Researcher: The target is the transcriptional regulator WhiB: MFTEELRVRDPWKQYANCLGVDPDLFFPERGASTKEAKRVCGACVVRSECLEYALANGEKFGIWGGMSERERRRVRRERAEARREASESATA

The starting antibody Fv, numbered sequentially along each chain, is: VH: QVQLVQSGAEVQKPGASVKVSCKASGYSFSDYYINWVRQATGQGLEWMGWMRLDEDDAGYAQKFQGRVTLTRNTSISTAYMELTSLRSEDTAVYYCATPDLRRPESGAAFIYWGQGTLVTVSS VL: DIQLTQSPSSLSASVGDSVTITCRASQGSNKNLAWYQQRPGKVPEVLIYAISNLQSGVPSRFSGSGSGTDFTLTISSLQPEDVATYYCQKQYGASFTFGQGTRLEIK

Predicted complex (target, then binder):
Amino acid sequence: MFTEELRVRDPWKQYANCLGVDPDLFFPERGASTKEAKRVCGACVVRSECLEYALANGEKFGIWGGMSERERRRVRRERAEARREASESATA
Amino acid sequence: QVQLVQSGAEVQKPGASVKVSCKASGYSFSDYYINWVRQATGQGLEWMGWMRLDEDDAGYAQKFQGRVTLTRNTSISTAYMELTSLRSEDTAVYYCATPDLRRPESGAAFIYWGQGTLVTVSS
Amino acid sequence: DIQLTQSPSSLSASVGDSVTITCRASQGSNKNLAWYQQRPGKVPEVLIYAISNLQSGVPSRFSGSGSGTDFTLTISSLQPEDVATYYCQKQYGASFTFGQGTRLEIK
């Protein structure tokens, strides 16, 4: 049973604003508004932890840390570009 | 240390508006978001809404939706609460308060409080 | 927005007594429940965060417990300086809610 391992690894989850809120709010259908979900995340004390979790685990769907799937892809691209530029400057 | 310093007391007439400021000092403003709480004399605490200092993003209590507007000026680390169409029952002390986002285990508790701003609405 | 009901609205007790204040939320959610003390003429101060954790500098005679929708603040061995109004506060969704408060007096 892996339930305890999942909870132990991510203790920040117990402080998330989305707990007890309808989970479908955070998995809107294509074209639906994300505004309400993002507002819930806006007041979340673990918003940063949630975003980093989603980026690290490659979460493809839903609103995580106040960001949509598209916004998270952009963050990944920007970080990859910054790492490449830093590496090139260090070798120059 | 984090400090929240609010603007001074206000006297207003019914139907007017009031705007209270809350200047945050300490380190990074992305570590906090400002909540507004009011307390009429001899009464309890009422949460009004929150405003993030790092983003143009706010949330409002249902009771105050449409009458309160929360804004900020990030260059001076200041949040603002504007309440319109004032009535005598809006007479209260208005507080700003914030969780500490660097300590998420504090569970969104309001660790830091401003000194309060008395707003008096009288004819 | 959720409702948060405190009980009792006021109470009077003697030094050395143990008192309990309850807080009931209309819906269950996360662990983001806090207790605040407001002494007369002062700004509120956090006592307990995340249901049961004591804020630094708060005496150990204060304790918090609960889960789901039912939460309790206990003051063991009541002291004269504990005269205050006590509030619970719950975070839910994008919102915060305070209980209506419990006024504590010493006989």

Modeller: All structures and outcomes here are computed predictions, not measurements.

Researcher: Heavy-chain Tyr33 packs against target Ala43 and hydrogen-bonds to its backbone, while the backbone of light-chain Gly93 bonds to target Asn17. Would a variant with heavy-chain Y33W and light-chain G93E bind better or worse than the start?

Modeller: Worse, by prediction. Trp33 reaches target Val45 but loses the hydrogen bond, and Glu93 adds contact with target Val40. Light-chain bonds to the backbone of target Tyr15 and Ala16 also disappear. Either edit could be responsible.

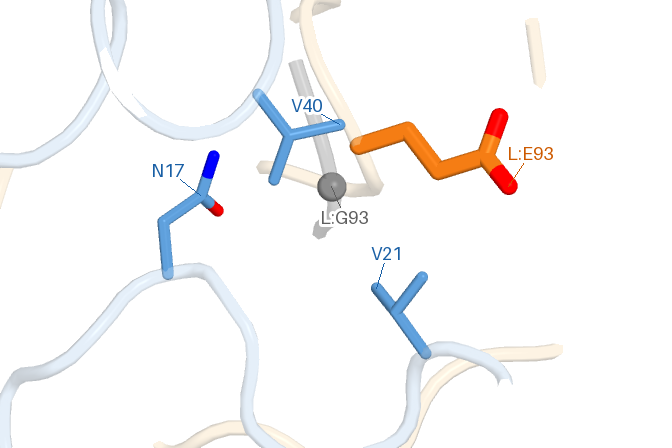
Light-chain G93E beside target Asn17, Val21 and Val40, with the old side chain gray, the new one orange and target residues blue. In every panel, a dashed line is a polar contact in that particular model; the text goes by what most predictions agree on, which may be fewer bonds.

Researcher: Would heavy-chain Y33L alone, replacing that same tyrosine against target Ala43, make the binder better?

Modeller: Probably, yes: predicted binding improves, and this becomes the parent sequence. Leu33 still rests on Ala43, whose backbone now bonds to light-chain Gln91 instead. A medium-sized nonpolar side chain may suit the alanine's methyl group better than a large ring.

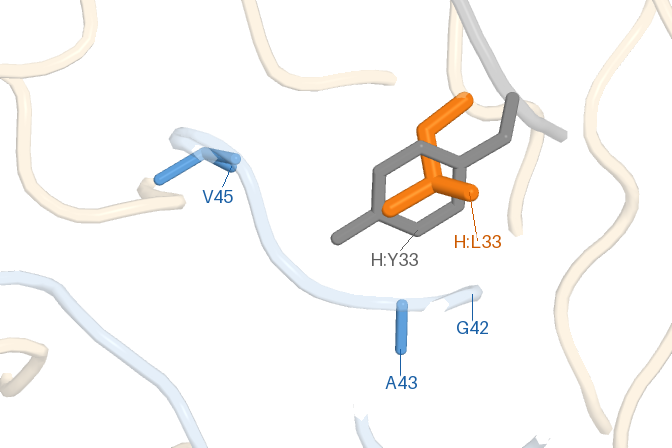
Heavy-chain Y33L beside target Gly42, Ala43 and Val45.

Researcher: Heavy-chain Arg52 hydrogen-bonds to the backbone of target Gly42 and Cys44, but lies against the like-charged target Arg47. If R52L were made, would binding suffer?

Modeller: Yes, it is predicted to suffer. Leucine only grazes Gly42 and Arg47, and heavy-chain Pro99 loses its packing against target Val45. The arginine's hydrogen bonds likely outweigh any charge repulsion.

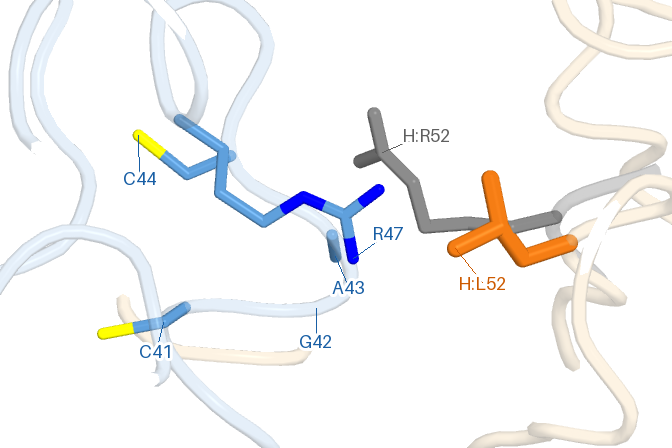
Heavy-chain R52L near target Gly42, Cys44 and Arg47.

Researcher: Heavy-chain Asp57 skims target Lys38, Gly42 and Arg47, and light-chain Tyr92 bonds to the backbone of target Gly20. Do heavy-chain D57F and light-chain Y92F push affinity up or down?

Modeller: Up, in the prediction, and both join the parent sequence. Phe57 lies against target Lys38, Arg39 and Gly42, while Phe92 gives up the hydrogen bond and covers target Gly20 and Val21. Broader nonpolar packing probably helps, though neither edit can take sole credit.

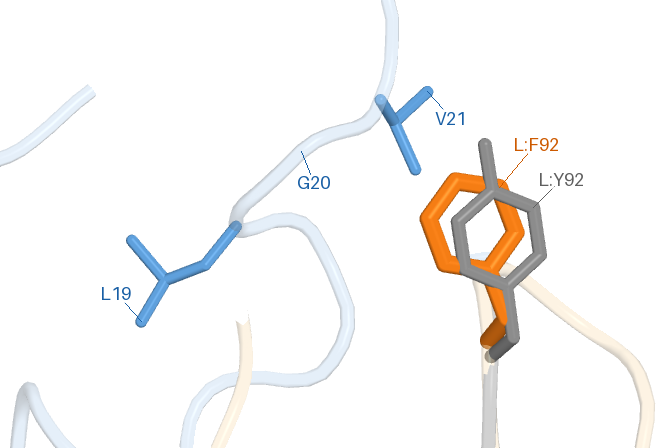
Light-chain Y92F beside target Leu19, Gly20 and Val21.

Researcher: Heavy-chain Arg52 holds the target backbone, and heavy-chain Leu101 touches target Val45. Gain, loss or no change from R52Y with L101V?

Modeller: A large predicted loss. The complex cannot be placed with confidence, so there are no new contacts to interpret. Losing the arginine's bonds is a plausible cause, but the shorter valine may contribute.

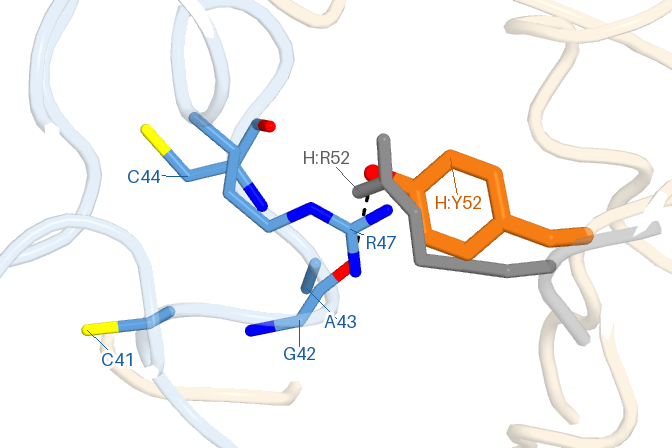
Heavy-chain R52Y near target Gly42, Cys44 and Arg47.

Researcher: Heavy-chain Phe57 covers the target helix around Arg39, and light-chain Gln91 touches target Asn17 and bonds to Ala43. Would heavy-chain F57L with light-chain Q91H bind better or worse than the parent sequence?

Modeller: Neither; predicted binding is about the same, so the parent sequence stays. His91 preserves the glutamine's contacts. Leu57 makes only glancing contact, but light-chain Phe96 settles against target Ala43, perhaps compensating.

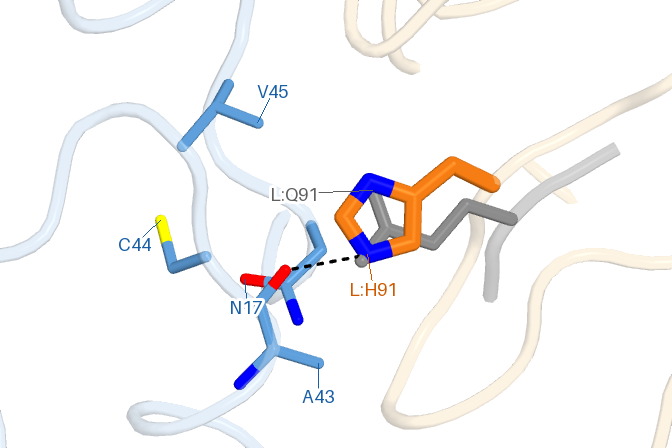
Light-chain Q91H near target Asn17, Ala43, Cys44 and Val45.

Researcher: Light-chain Asn32 touches target Tyr15 and bonds to its backbone, much as heavy-chain Arg52 does with target Gly42. Would heavy-chain R52I with light-chain N32L make the binder better?

Modeller: Probably not; the prediction looks worse. Ile52 touches Gly42, and Leu32 meets target Tyr15 and Asn17, but neither side chain can hydrogen-bond. The result fits a need for Arg52 without isolating it.

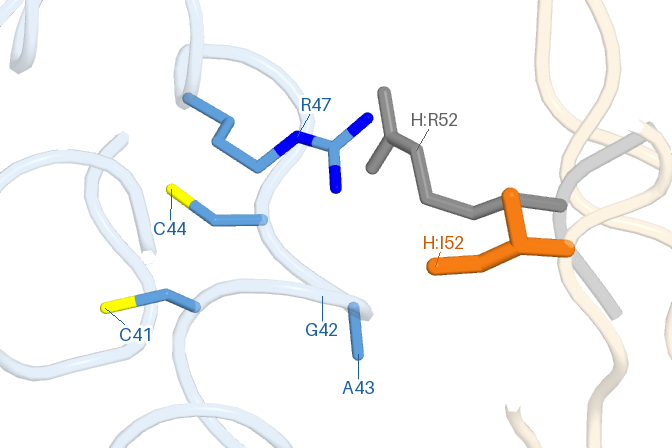
Heavy-chain R52I near target Gly42, Cys44 and Arg47.

Researcher: Heavy-chain Leu33 rests on target Ala43. Would binding suffer with L33E?

Modeller: Yes, modelled binding suffers. Glutamate still touches Ala43, and heavy-chain Asp54 gains a salt bridge to target Arg47, but heavy-chain Arg52, Phe57 and Pro99 each lose some packing. A charge is probably costly to bury in this nonpolar spot.

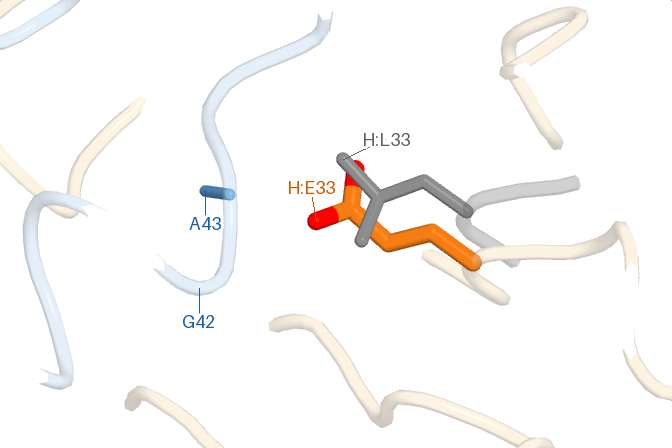
Heavy-chain L33E beside target Gly42 and Ala43.

Researcher: Light-chain Ala94 sits against target Arg39 and Val40. Does A94H move affinity up or down?

Modeller: Sharply down, by prediction, and no reliable binding arrangement emerges. My inference is that a histidine ring cannot fit where a methyl group meets the target helix.

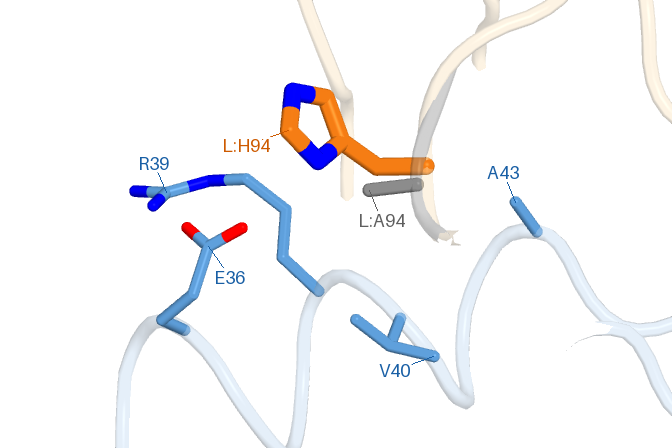
Light-chain A94H, laid onto the earlier design's pose, near target Glu36, Arg39, Val40 and Ala43.

Researcher: Light-chain Ser29 brushes target Leu19 and Gly20, while light-chain Gln91 spans target Asn17 and Ala43. Gain, loss or no change from S29V with Q91N?

Modeller: A large computed loss. Val29 finds no lasting contact, and Asn91 loses the Ala43 bond and hardly reaches Asn17. Weaker contact at position 91 may matter, but the two effects cannot be separated.

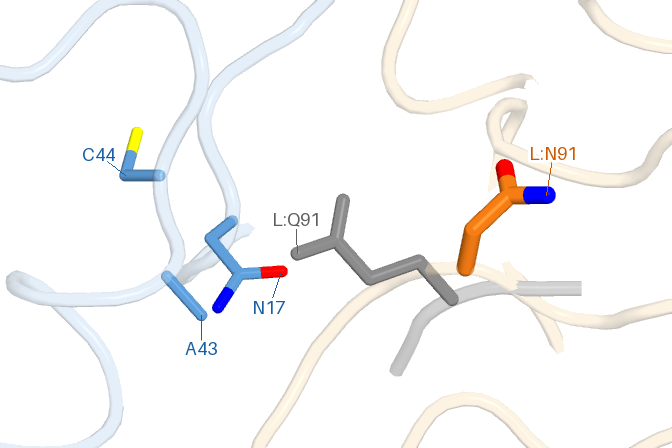
Light-chain Q91N near target Asn17, Ala43 and Cys44.

Researcher: Heavy-chain Leu33 contacts target Ala43, and light-chain Gly93 bonds through its backbone to target Asn17. Would heavy-chain L33M with light-chain G93T bind better or worse?

Modeller: Neither; the prediction is about level, and neither edit is kept. Met33 maintains the Ala43 packing, as a similar nonpolar residue might. Thr93 keeps part of the Asn17 bonding and picks up target Val40 as light-chain Ala94 loses it, possibly an even trade.

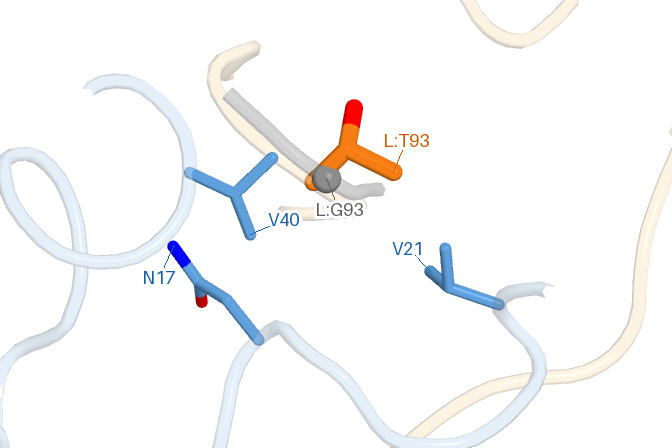
Light-chain G93T beside target Asn17, Val21 and Val40.

Researcher: Light-chain Asn32 and Gln91 bond to the backbone of target Tyr15 and Ala43, respectively. Would N32S with Q91T improve the binder?

Modeller: Probably, yes: modelled binding improves, and both enter the parent sequence. Those bonds go, but Thr91 hydrogen-bonds to target Asn17. Ser32 only brushes Tyr15, which now meets light-chain Asn30 and Ala50 and leaves heavy-chain Glu105. The smaller pair may let the light chain seat better against the target.

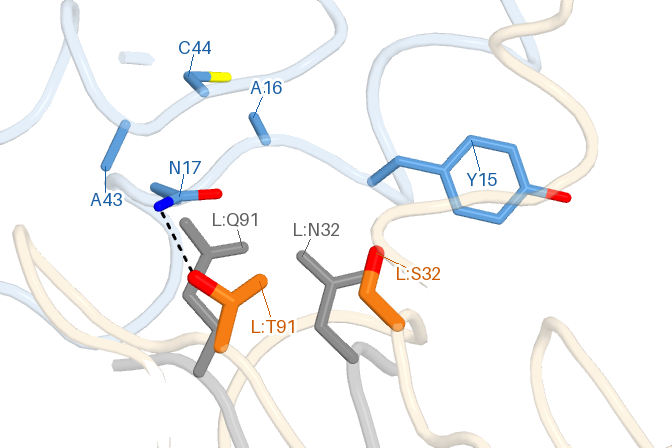
Light-chain Q91T and N32S near target Tyr15, Ala16, Asn17 and Ala43.

Researcher: Heavy-chain Tyr32 has no consistent contact with the target. If Y32F were made, would binding suffer?

Modeller: No, it is expected to hold steady. Phenylalanine makes no stable contact either, so the hydroxyl seems unimportant here. The parent sequence keeps tyrosine.

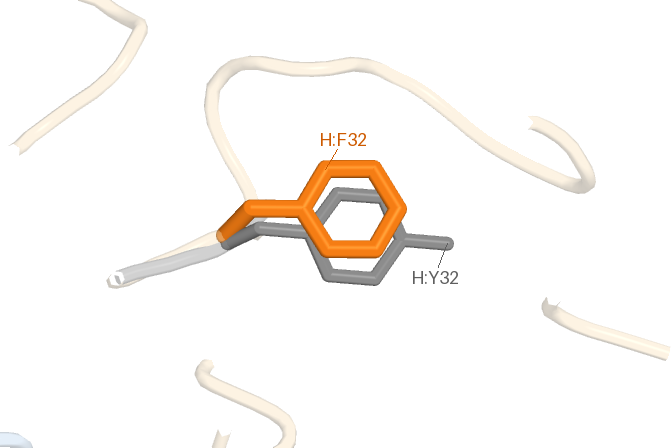
Heavy-chain Y32F, with no target residue close enough to draw.

Researcher: Light-chain Phe96 lightly touches target Ala43. Does light-chain F96W, together with heavy-chain Y32F, push affinity up or down?

Modeller: Neither direction, the prediction suggests, so neither is carried forward. The larger Trp96 presses against Ala43, but light-chain Thr91 loses its bond to target Asn17. Those changes may cancel.

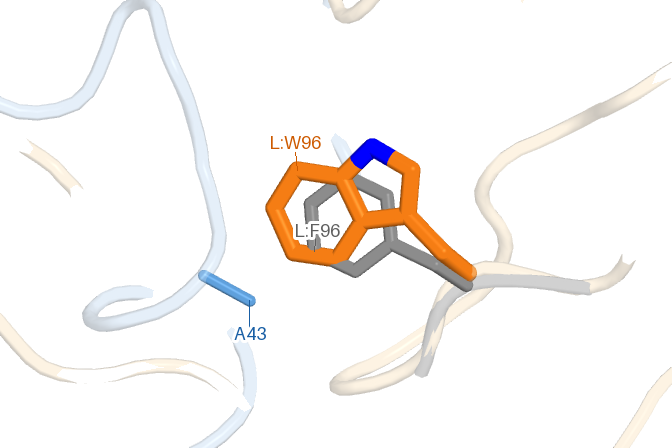
Light-chain F96W beside target Ala43.

Researcher: Heavy-chain Leu33 lies against target Ala43, and light-chain Ser32 skims target Tyr15. Gain, loss or no change from heavy-chain L33T with light-chain S32V?

Modeller: A predicted loss. Val32 packs against Tyr15, but Thr33 no longer holds contact with the target. Threonine may be too short to reach Ala43, although the valine could share the blame.

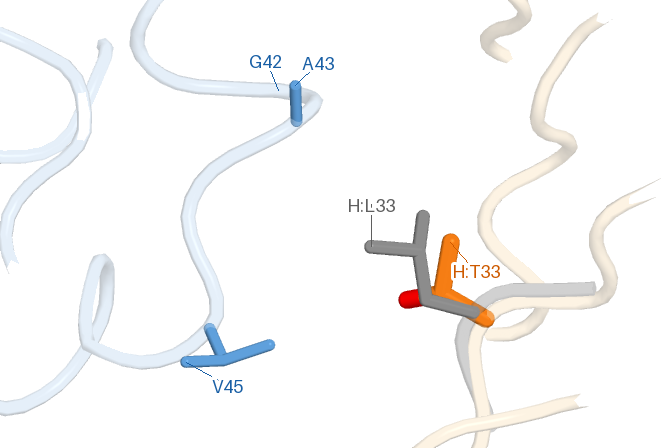
Heavy-chain L33T near target Gly42, Ala43 and Val45.

Researcher: Heavy-chain Gly107 just reaches target Tyr15 and Val45. Would the G107Y variant bind better or worse than the parent sequence?

Modeller: Worse, as modelled. Tyr107 packs against Tyr15 and bonds to the backbone of target Gln14, and its loop neighbours gain contacts. However, light-chain Asn30 loses its bonds to target Tyr15 and Ala16. The added bulk seems to displace more valuable interactions.

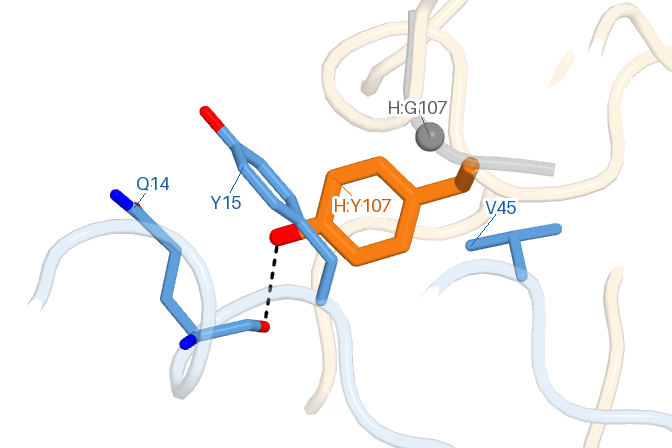
Heavy-chain G107Y near target Gln14, Tyr15 and Val45.

Researcher: Light-chain Gly28 and Ser32 make faint contact with target Gly20 and Tyr15, respectively. Would G28N with S32E make the binder better?

Modeller: Probably not; predicted binding is worse. Asn28 remains peripheral, Glu32 packs against Tyr15, and heavy-chain Ala108 gains contact with target Val45. These contacts do not explain the decline.

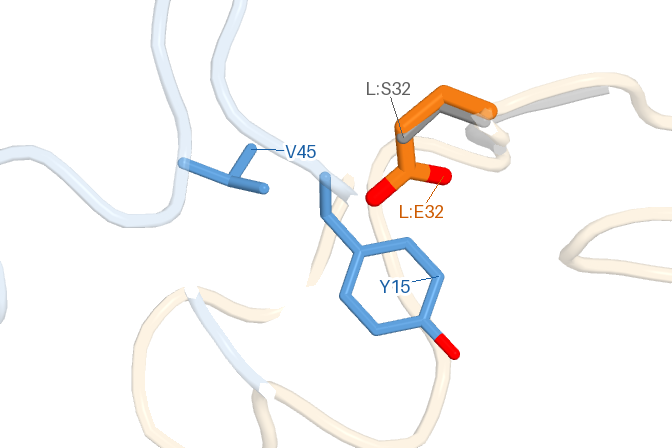
Light-chain S32E near target Tyr15 and Val45.

Researcher: Which design is best overall?

Modeller: The one carrying heavy-chain Y33L and D57F with light-chain N32S, Q91T and Y92F. It is predicted to bind far better than the start, with a confidently modelled interface. Its sequence is: VH: QVQLVQSGAEVQKPGASVKVSCKASGYSFSDYLINWVRQATGQGLEWMGWMRLDEDFAGYAQKFQGRVTLTRNTSISTAYMELTSLRSEDTAVYYCATPDLRRPESGAAFIYWGQGTLVTVSS VL: DIQLTQSPSSLSASVGDSVTITCRASQGSNKSLAWYQQRPGKVPEVLIYAISNLQSGVPSRFSGSGSGTDFTLTISSLQPEDVATYYCQKTFGASFTFGQGTRLEIK

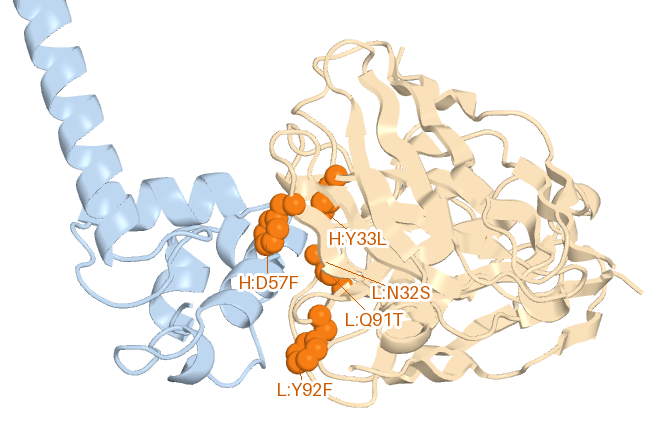
The final complex, with the target pale blue, the binder pale orange and side chains that differ from the start as orange spheres.

Researcher: What does this target want from a binder?

Modeller: Along target Lys38 to Arg47, the predictions favor a medium-sized nonpolar residue at heavy-chain 33 against target Ala43, and arginine at heavy-chain 52 to bond with the target backbone. Around them, heavy-chain Trp50 and Phe57 cover the helix, Asp54 and Glu55 pair with target Arg47, and Pro99 and Leu101 meet target Val45. Of these supporting positions, only 57 and 101 are varied, and never alone.

Along target Gln14 to Val21, they favor light-chain Ser32 and Thr91 as a compact pair, with light-chain Asn30, Lys31 and Gly93 supplying further hydrogen bonds. Light-chain Phe92, favored together with heavy-chain Phe57, covers target Gly20 and Val21. Light-chain 94 appears best kept small.

They disfavor replacing heavy-chain Arg52, putting glutamate at heavy-chain 33, and adding a ring at light-chain 94 or heavy-chain 107. Extra contact is no guarantee of better predicted binding, especially around target Tyr15, where several variants that add packing fare worse.